# Side-chain replacements in a minibinder against a Rap1a/Tai family immunity protein

The target was a Rap1a/Tai family immunity protein from an unclassified Phenylobacterium.

Target sequence: MNWLVMLATGVISTSPVPDLRGFLDGQQLHEHCWPDPADDLADLRSALCLGYVVGSADQILAAEAGARPQLRTFCPPANVTAEDLRGAAVAFLARHPEARGAAASTVMAAALADGFGCDRANPGID

Starting minibinder sequence: MFSFDDVDLNDPEFKDFVFRNAEEIERVMEELNGGPPAGYGPLSAQFLALAAAMYAREKRRRQ

Structure prediction before any mutation:
């Protein structure tokens, strides 16, 4: 057996990047935020979705609190709801099916910037 | 579907449910998320939302 075949298979010596399985990807986020309503676990997935989108929004707001206004990406209205945030995530994943392979945290940053972008005429100070 | 309006998160009965069932709530969260929490991101918010949904299920079962 030659080296090229052994390298191509990679099976015996390969140590892939550890599977950190605690991290969601965009596909899992979509399954949580748009669950099959016939699924017995749909209510639990929906809860995981709402927790994830609210937590992501809070994290992004905290990270951007000290940023110069032109660097801010997420400018929600004061009355934004968890359901609004879920809707932005679902809409983004519908428009960008290629994002389902990305980390859910990356998807959230993009989805919230897309759905709640900052308006230069109405800066995110408010 | 789940809504945060389904459960009063300040209800002492809910808080007691979380205390008694914390291990099971974490196990269900890990199972549905596909692995143990990594310590980054919104895991506390996911835990609380899942706990509320499981509490709402338990109350319906006892009715």
């Amino acid at each position: 057996m030659n080296w090229l075949v052994m390298l191509a298979t990679g099976v015996i010596s390969t140590s892939p990047v550890p599977d950190l399985r605690g991290f969601l990807d965009g596909q899992q986020l979509h399954e949580h935020c748009w669950p099959d309503p016939a699924d017995d676990l749909a209510d639990l997935r929906s809860a995981l979705c709402l927790g994830y989108v609210v937590g992501s929004a809070d994290q992004i707001l905290a990270a951007e609190a000290g940023a110069r206004p032109q660097l801010r990406t997420f400018c929600p209205p004061a009355n934004v709801t968890a359901e609004d945030l879920r809707g932005a995530a679902v809409a983004f994943l519908a428009r960008h099916p290629e994002a389902r392979g990305a980390a859910a945290s990356t998807v959230m940053a993009a989805a919230l910037a897309d759905g709640f972008g900052c308006d230069r005429a109405n800066p995110g100070i408010d | 579907m789940f809504s945060f309006d389904d459960v009063d998160l300040n209800d002492p009965e809910f808080k007691d449910f979380v205390f008694r069932n914390a291990e099971e709530i974490e196990r269900v969260m890990e199972e549905l998320n596909g692995g143990p929490p990594a310590g980054y991101g919104p895991l506390s918010a996911q835990f609380l939302a899942l706990a509320a949904a499981m509490y709402a299920r338990e109350k319906r079962r006892r009715q």

All structures and binding effects described here were computed, and none was measured.

## P37V

P37V brought a predicted gain in complex formation. Neither proline nor valine at this binder loop position held a steady target contact. Nearby, binder Pro42 picked up target Ser56 and binder Leu43 picked up target Phe23, while binder Gln46 lost target Gly51. The benefit may therefore have come indirectly, through an adjustment of the loop. This variant became the working design.

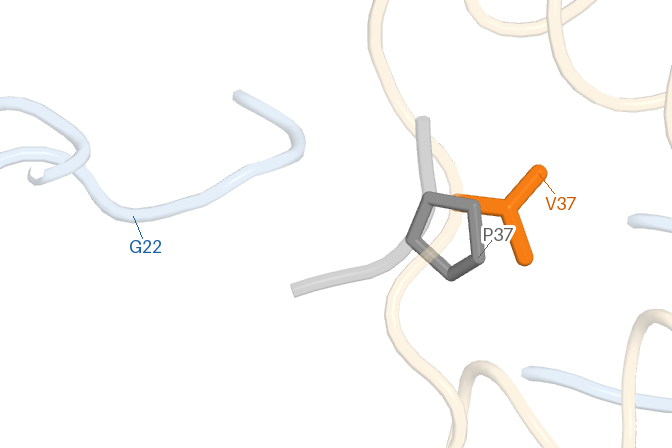
P37V near target Gly22, with the old side chain in gray, the new one in orange and the target in blue. In every panel, a dashed line is a polar contact in that particular model; a bond that most other predictions lack is treated as absent in the text.

## R60Y

Introduced into the working design, R60Y produced a large loss in predicted binding. Arg60, in binder helix 2, had formed a salt bridge with target Asp43, whereas tyrosine found no lasting partner. Binder Pro36 and Ala38 also left target Phe23, and binder Pro42 left target Ser56. A neutral aromatic ring probably suited this acidic spot poorly. Arg60 was kept.

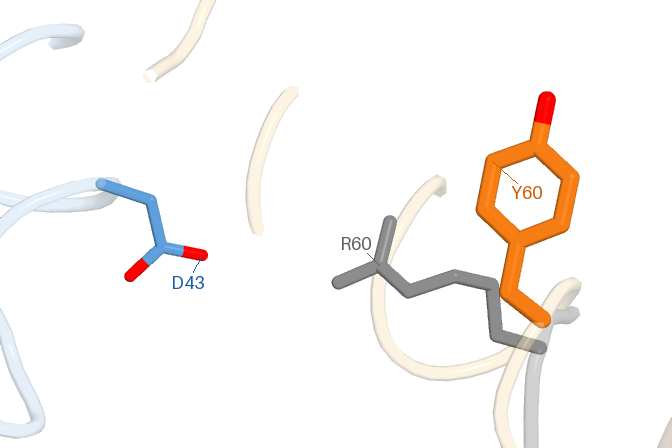
R60Y beside target Asp43.

## R57N

R57N gave much looser predicted binding than the working design. Arg57, in binder helix 2, had formed a salt bridge with target Asp43, hydrogen-bonded to the backbone of target Asp40 and rested against target Leu44. The variant could not be placed reliably on the target. Asparagine presumably lacked the reach and charge for those interactions, and Arg57 stayed.

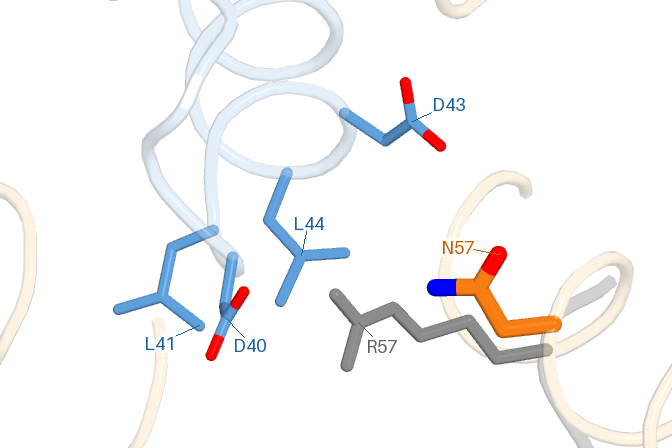
R57N with target Asp40, Leu41, Asp43 and Leu44.

## F4V

F4V yielded a binder expected to grip the target less firmly. Phe4, in the binder's N-terminal loop, had lain against target Leu50 and Ala82, but valine only grazed target Ala47. Binder Phe2 also shifted from target Ser46 and Ala47 to Val54. Valine seemed too short to cover the hydrophobic patch, and the replacement was dropped.

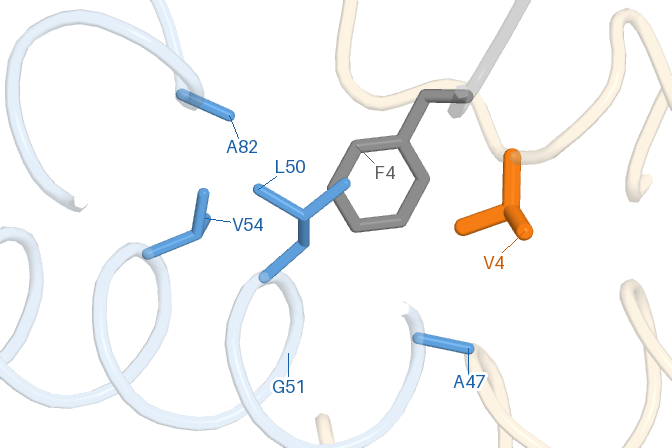
F4V with target Ala47, Leu50, Gly51, Val54 and Ala82.

## A45N

Following A45N, the binder was predicted to bind more weakly. Ala45, in binder helix 2, had sat against target Gly51. Asparagine kept that contact and added target Gly55, but binder Pro42 lost target Tyr52 and Gly55. A polar amide held close to the backbone may have disturbed the neighboring packing. Alanine was retained.

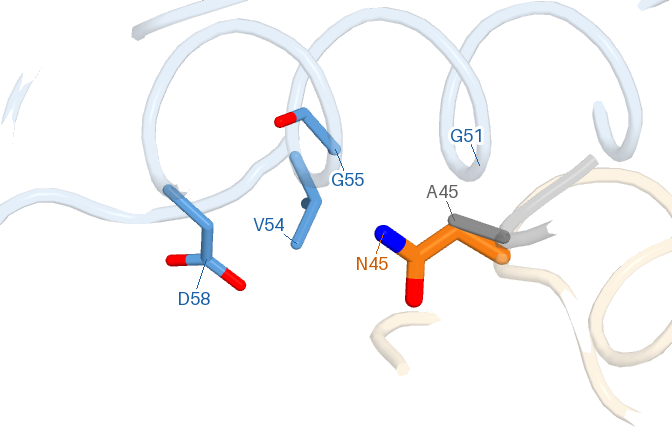
A45N with target Gly51, Val54, Gly55 and Asp58.

## L43F

With L43F, the variant ranked above the working design in predicted binding. Leu43, in binder helix 2, had touched target Phe23 and Tyr52, and phenylalanine extended this to target Leu24. The larger ring plausibly fitted this partly aromatic patch more fully. Elsewhere, binder Leu32 gained a backbone hydrogen bond to target Arg45, and binder Val37 took over from Pro36 against target Phe23. L43F was carried forward alongside P37V.

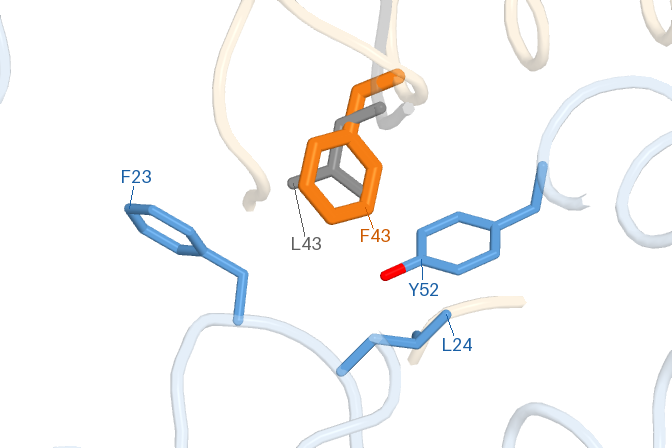
L43F with target Phe23, Leu24 and Tyr52.

## A49G

The computed consequence of A49G was a loss in complex formation. Ala49, in binder helix 2, had nestled against target Ala47, which glycine hardly reached. Binder Gln46 lost its hydrogen bond to the backbone of target Leu48, and binder Phe4 lost target Ala82. Removing the methyl group may have loosened both the packing and the helix. Ala49 stayed.

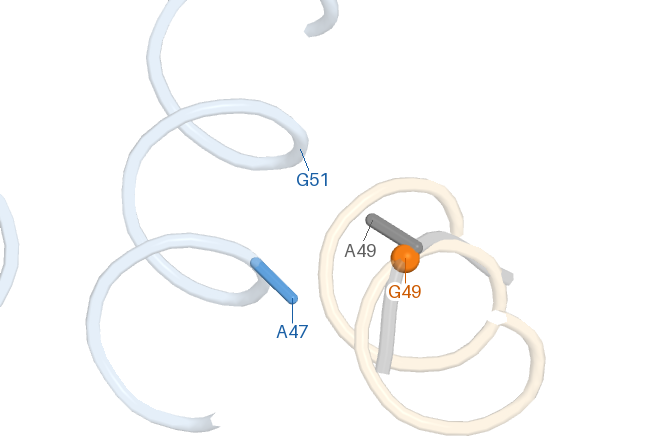
A49G with target Ala47 and Gly51.

## L32E

Placed in the working design, L32E caused a large drop in predicted binding. Leu32, in binder helix 1, had contacted target Leu44 and Leu48 and made a backbone hydrogen bond to target Arg45. No dependable bound arrangement emerged with glutamate. The likely cost was putting a charge against nonpolar side chains, and leucine was kept.

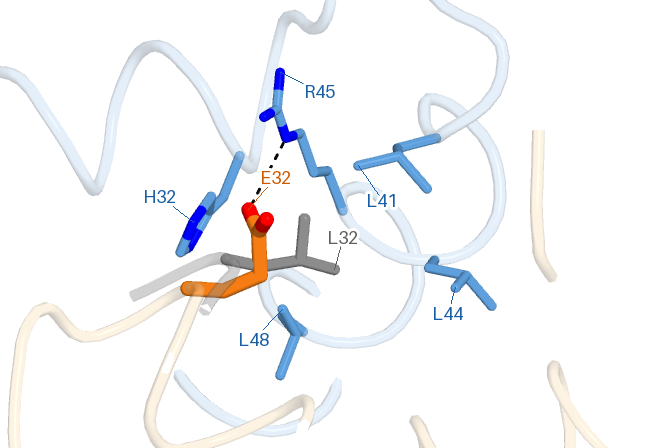
L32E with target His32, Leu41, Leu44, Arg45 and Leu48.

## Q46I

Compared with the working design, Q46I produced far looser modelled binding. Gln46, in binder helix 2, had lain against target Leu48 and Tyr52 while hydrogen-bonding to the Leu48 backbone. The variant's position on the target was uncertain. Isoleucine's branched, nonpolar side chain cannot make that bond, which may explain the loss. The replacement was discarded.

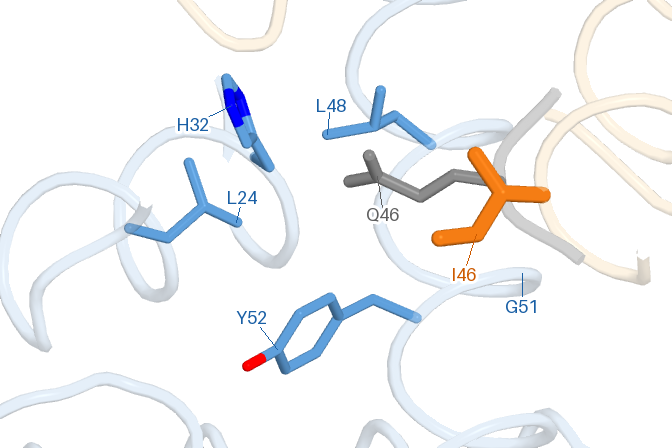
Q46I with target Leu24, His32, Leu48, Gly51 and Tyr52.

## Q46A

Q46A gave a binder predicted to hold the target far less firmly, again without a trustworthy placement. Alanine removed the amide that had bonded to target Leu48 and most of the side chain that had reached target Tyr52. Since small and bulky nonpolar residues both fared badly, glutamine's hydrogen bond and reach probably mattered. Binder Gln46 remained.

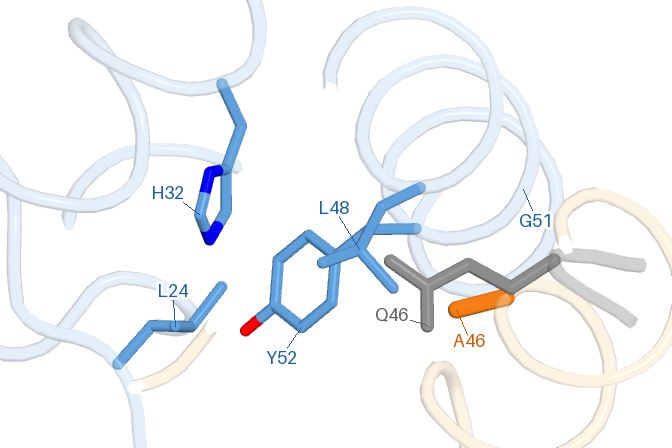
Q46A with target Leu24, His32, Leu48, Gly51 and Tyr52.

## R57P

After R57P, predicted binding was much weaker, and the complex could not be modelled with confidence. Proline offered no substitute for arginine's interactions with target Asp40, Asp43 and Leu44. It may also have distorted binder helix 2, although the asparagine variant suggested that losing arginine was damaging enough. The working design was unchanged.

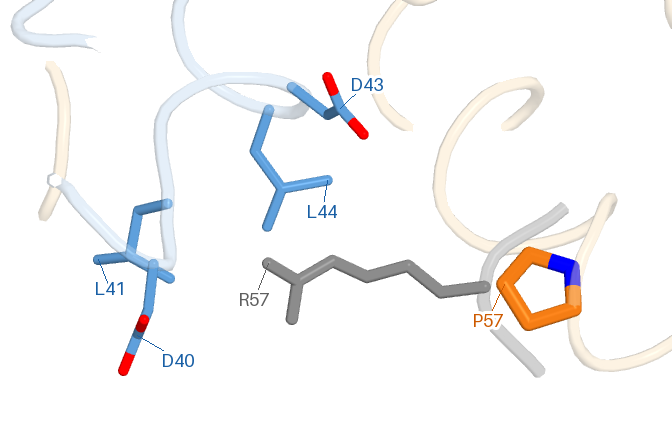
R57P with target Asp40, Leu41, Asp43 and Leu44.

## P42K

With P42K, the variant fell far below the working design in predicted binding. Pro42, early in binder helix 2, had fitted against target Tyr52 and Gly55. Lysine made no stable contact, and binder Val37 and Phe43 both lost target Phe23. A long, charged chain seemed ill suited to a place where a compact ring had approached the target helix closely. Proline was retained.

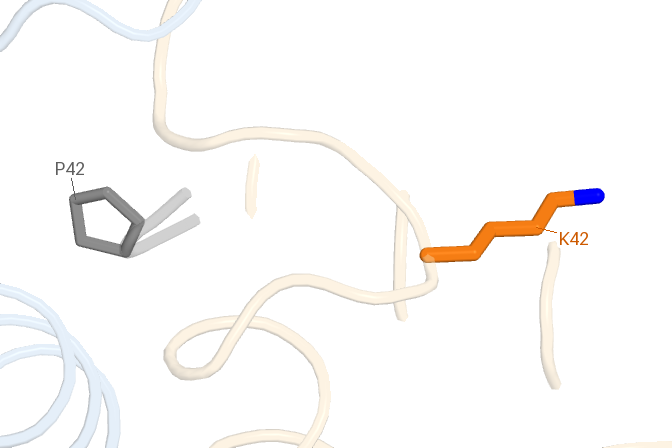
P42K, with the previous binder superimposed on the new pose.

## V37I

For complex formation, V37I meant a predicted loss. Val37, in the binder loop, had by now come to rest on target Phe23, and isoleucine did not maintain that contact. Nothing else changed at the interface, and the contacts did not explain why an extra carbon had this effect. Valine stayed.

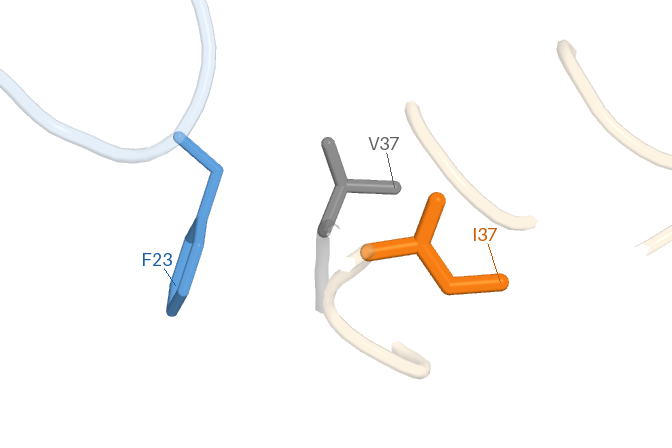
V37I beside target Phe23.

## F2V

Introducing F2V reduced computed binding. Phe2, in the binder's N-terminal loop, had covered target Ser46, Ala47 and Leu50, whereas valine settled on target Val54. Binder Phe4 traded target Ala82 for Gly51, binder Leu32 lost its bond to target Arg45, and binder Gln46 lost target Tyr52. The ring may have held the terminus in place, and it was kept.

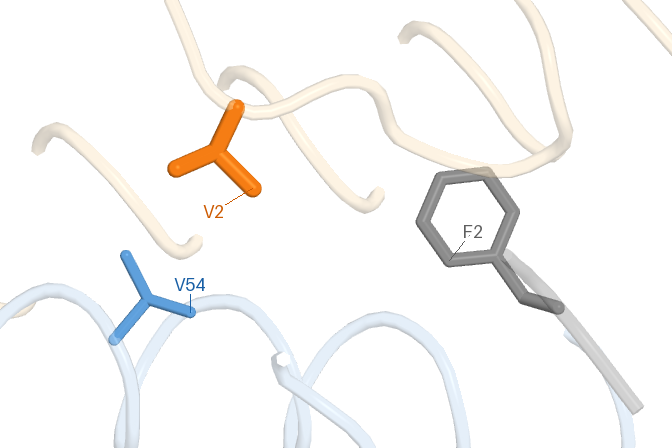
F2V near target Val54, with the previous binder superimposed on the new pose.

## F2I

F2I led to looser predicted binding than the working design. Like valine, isoleucine moved to target Val54, and the binder again lost the contact of its Phe4 with target Ala82 and the bond from its Leu32 to target Arg45. Hydrophobicity alone apparently could not replace a broad, flat ring. Binder Phe2 remained.

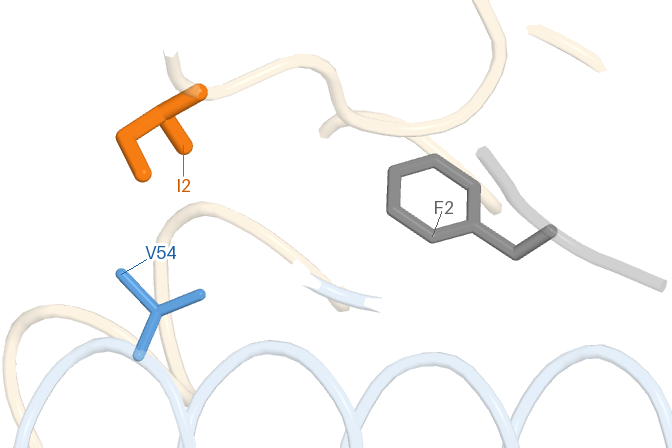
F2I near target Val54, with the previous binder superimposed on the new pose.

## A38P

A38P yielded a binder predicted to grip the target more firmly. Both alanine and proline at this binder loop position lay against target Phe23. Binder Val37 lost its own contact with that residue, while binder Met1 gained one with target Pro35. Proline may have stiffened the loop in a shape suited to binding, though the contacts alone did not establish this. A38P joined P37V/L43F in the working design.

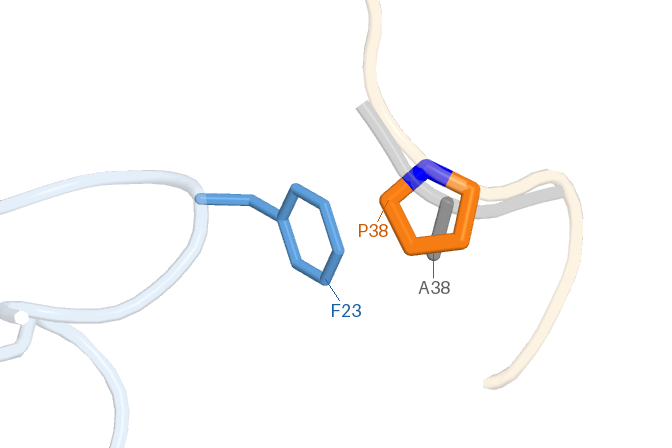
A38P beside target Phe23.

## L32E on the P37V/A38P/L43F background

Following L32E, the updated binder was predicted to bind far more weakly. This time binder Glu32 formed a salt bridge with target Arg45, touched target Arg45 and Leu48, and made a backbone hydrogen bond to target His32. However, leucine's contact with target Leu44 and backbone bond to Arg45 were gone. Binder Met1 also left target Pro35 and Ser46, and binder Phe2 slid from target Ala47 to Val54, Thr81 and Ala82. The new charge pair apparently could not repay the disrupted packing, so Leu32 stayed.

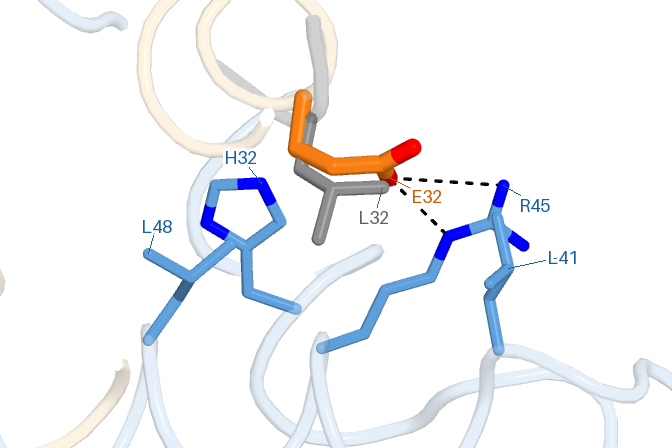
L32E with target His32, Leu41, Arg45 and Leu48, the previous binder superimposed on the new pose.

## R60K

With R60K, predicted binding ranked roughly alongside that of the working design. Lysine did not sustain the salt bridge to target Asp43, and binder Met1 lost target Pro35. The bridge itself thus seemed dispensable, and tyrosine's earlier penalty may have reflected its bulk or the missing positive charge. Binder Arg60 was retained.

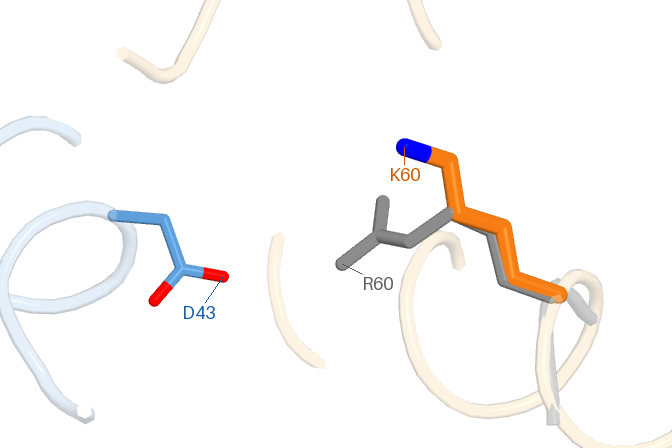
R60K beside target Asp43.

## A45Q

A45Q made essentially no difference to computed complex formation. Like asparagine, glutamine touched target Gly55 as well as Gly51, but binder Pro42 now kept its contacts. The longer chain may have let the amide sit clear of its neighbors. The replacement was not carried forward.

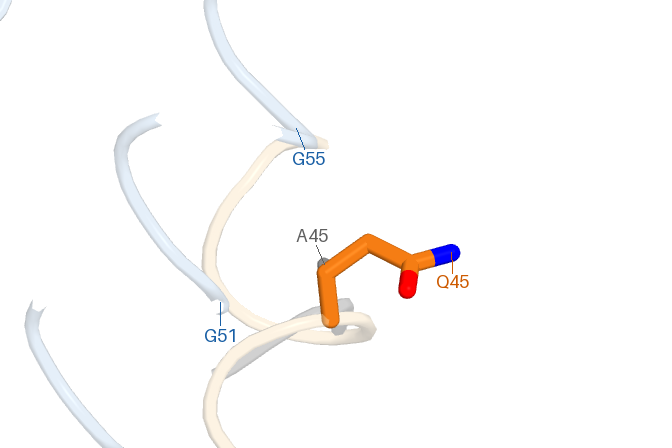
A45Q with target Gly51 and Gly55.

## P37V/A38P/L43F

The best design overall carried P37V/A38P/L43F. Its predicted binding was far better than that of the starting design, and its interface was modelled with confidence.

Final sequence: MFSFDDVDLNDPEFKDFVFRNAEEIERVMEELNGGPVPGYGPFSAQFLALAAAMYAREKRRRQ

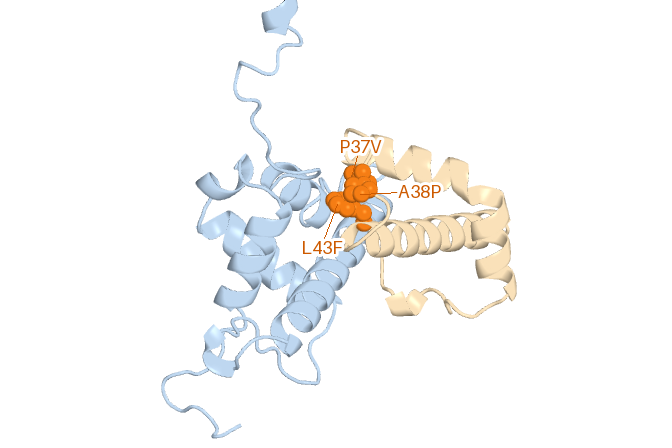
The whole final complex, with the target in pale blue, the binder in pale orange and the side chains changed by P37V/A38P/L43F as orange spheres.

## What the target wanted from a binder

Along binder helix 2, the predictions favored Gln46 for its hydrogen bond to the backbone of target Leu48, and Arg57 for its reach to target Asp40, Asp43 and Leu44. They also favored compact Pro42 against target Tyr52 and Gly55, aromatic Phe43 against target Phe23, Leu24 and Tyr52, and the methyl of Ala49 against target Ala47. Binder position 45 accepted alanine or glutamine, and position 60 accepted arginine or lysine.

Elsewhere in the binder, they favored nonpolar Leu32 on target Leu44 and Leu48, aromatic Phe2 and Phe4 around target Leu50, and a Val37–Pro38 loop beside target Phe23. Binder Asn33 and Leu50 also sat in the interface but were never varied.

The largest predicted penalties came from replacing binder Gln46 or Arg57, placing glutamate at 32 or lysine at 42, or putting tyrosine at 60. The predictions also disfavored branched aliphatic residues at binder positions 2 and 4, isoleucine at 37, asparagine at 45 and glycine at 49.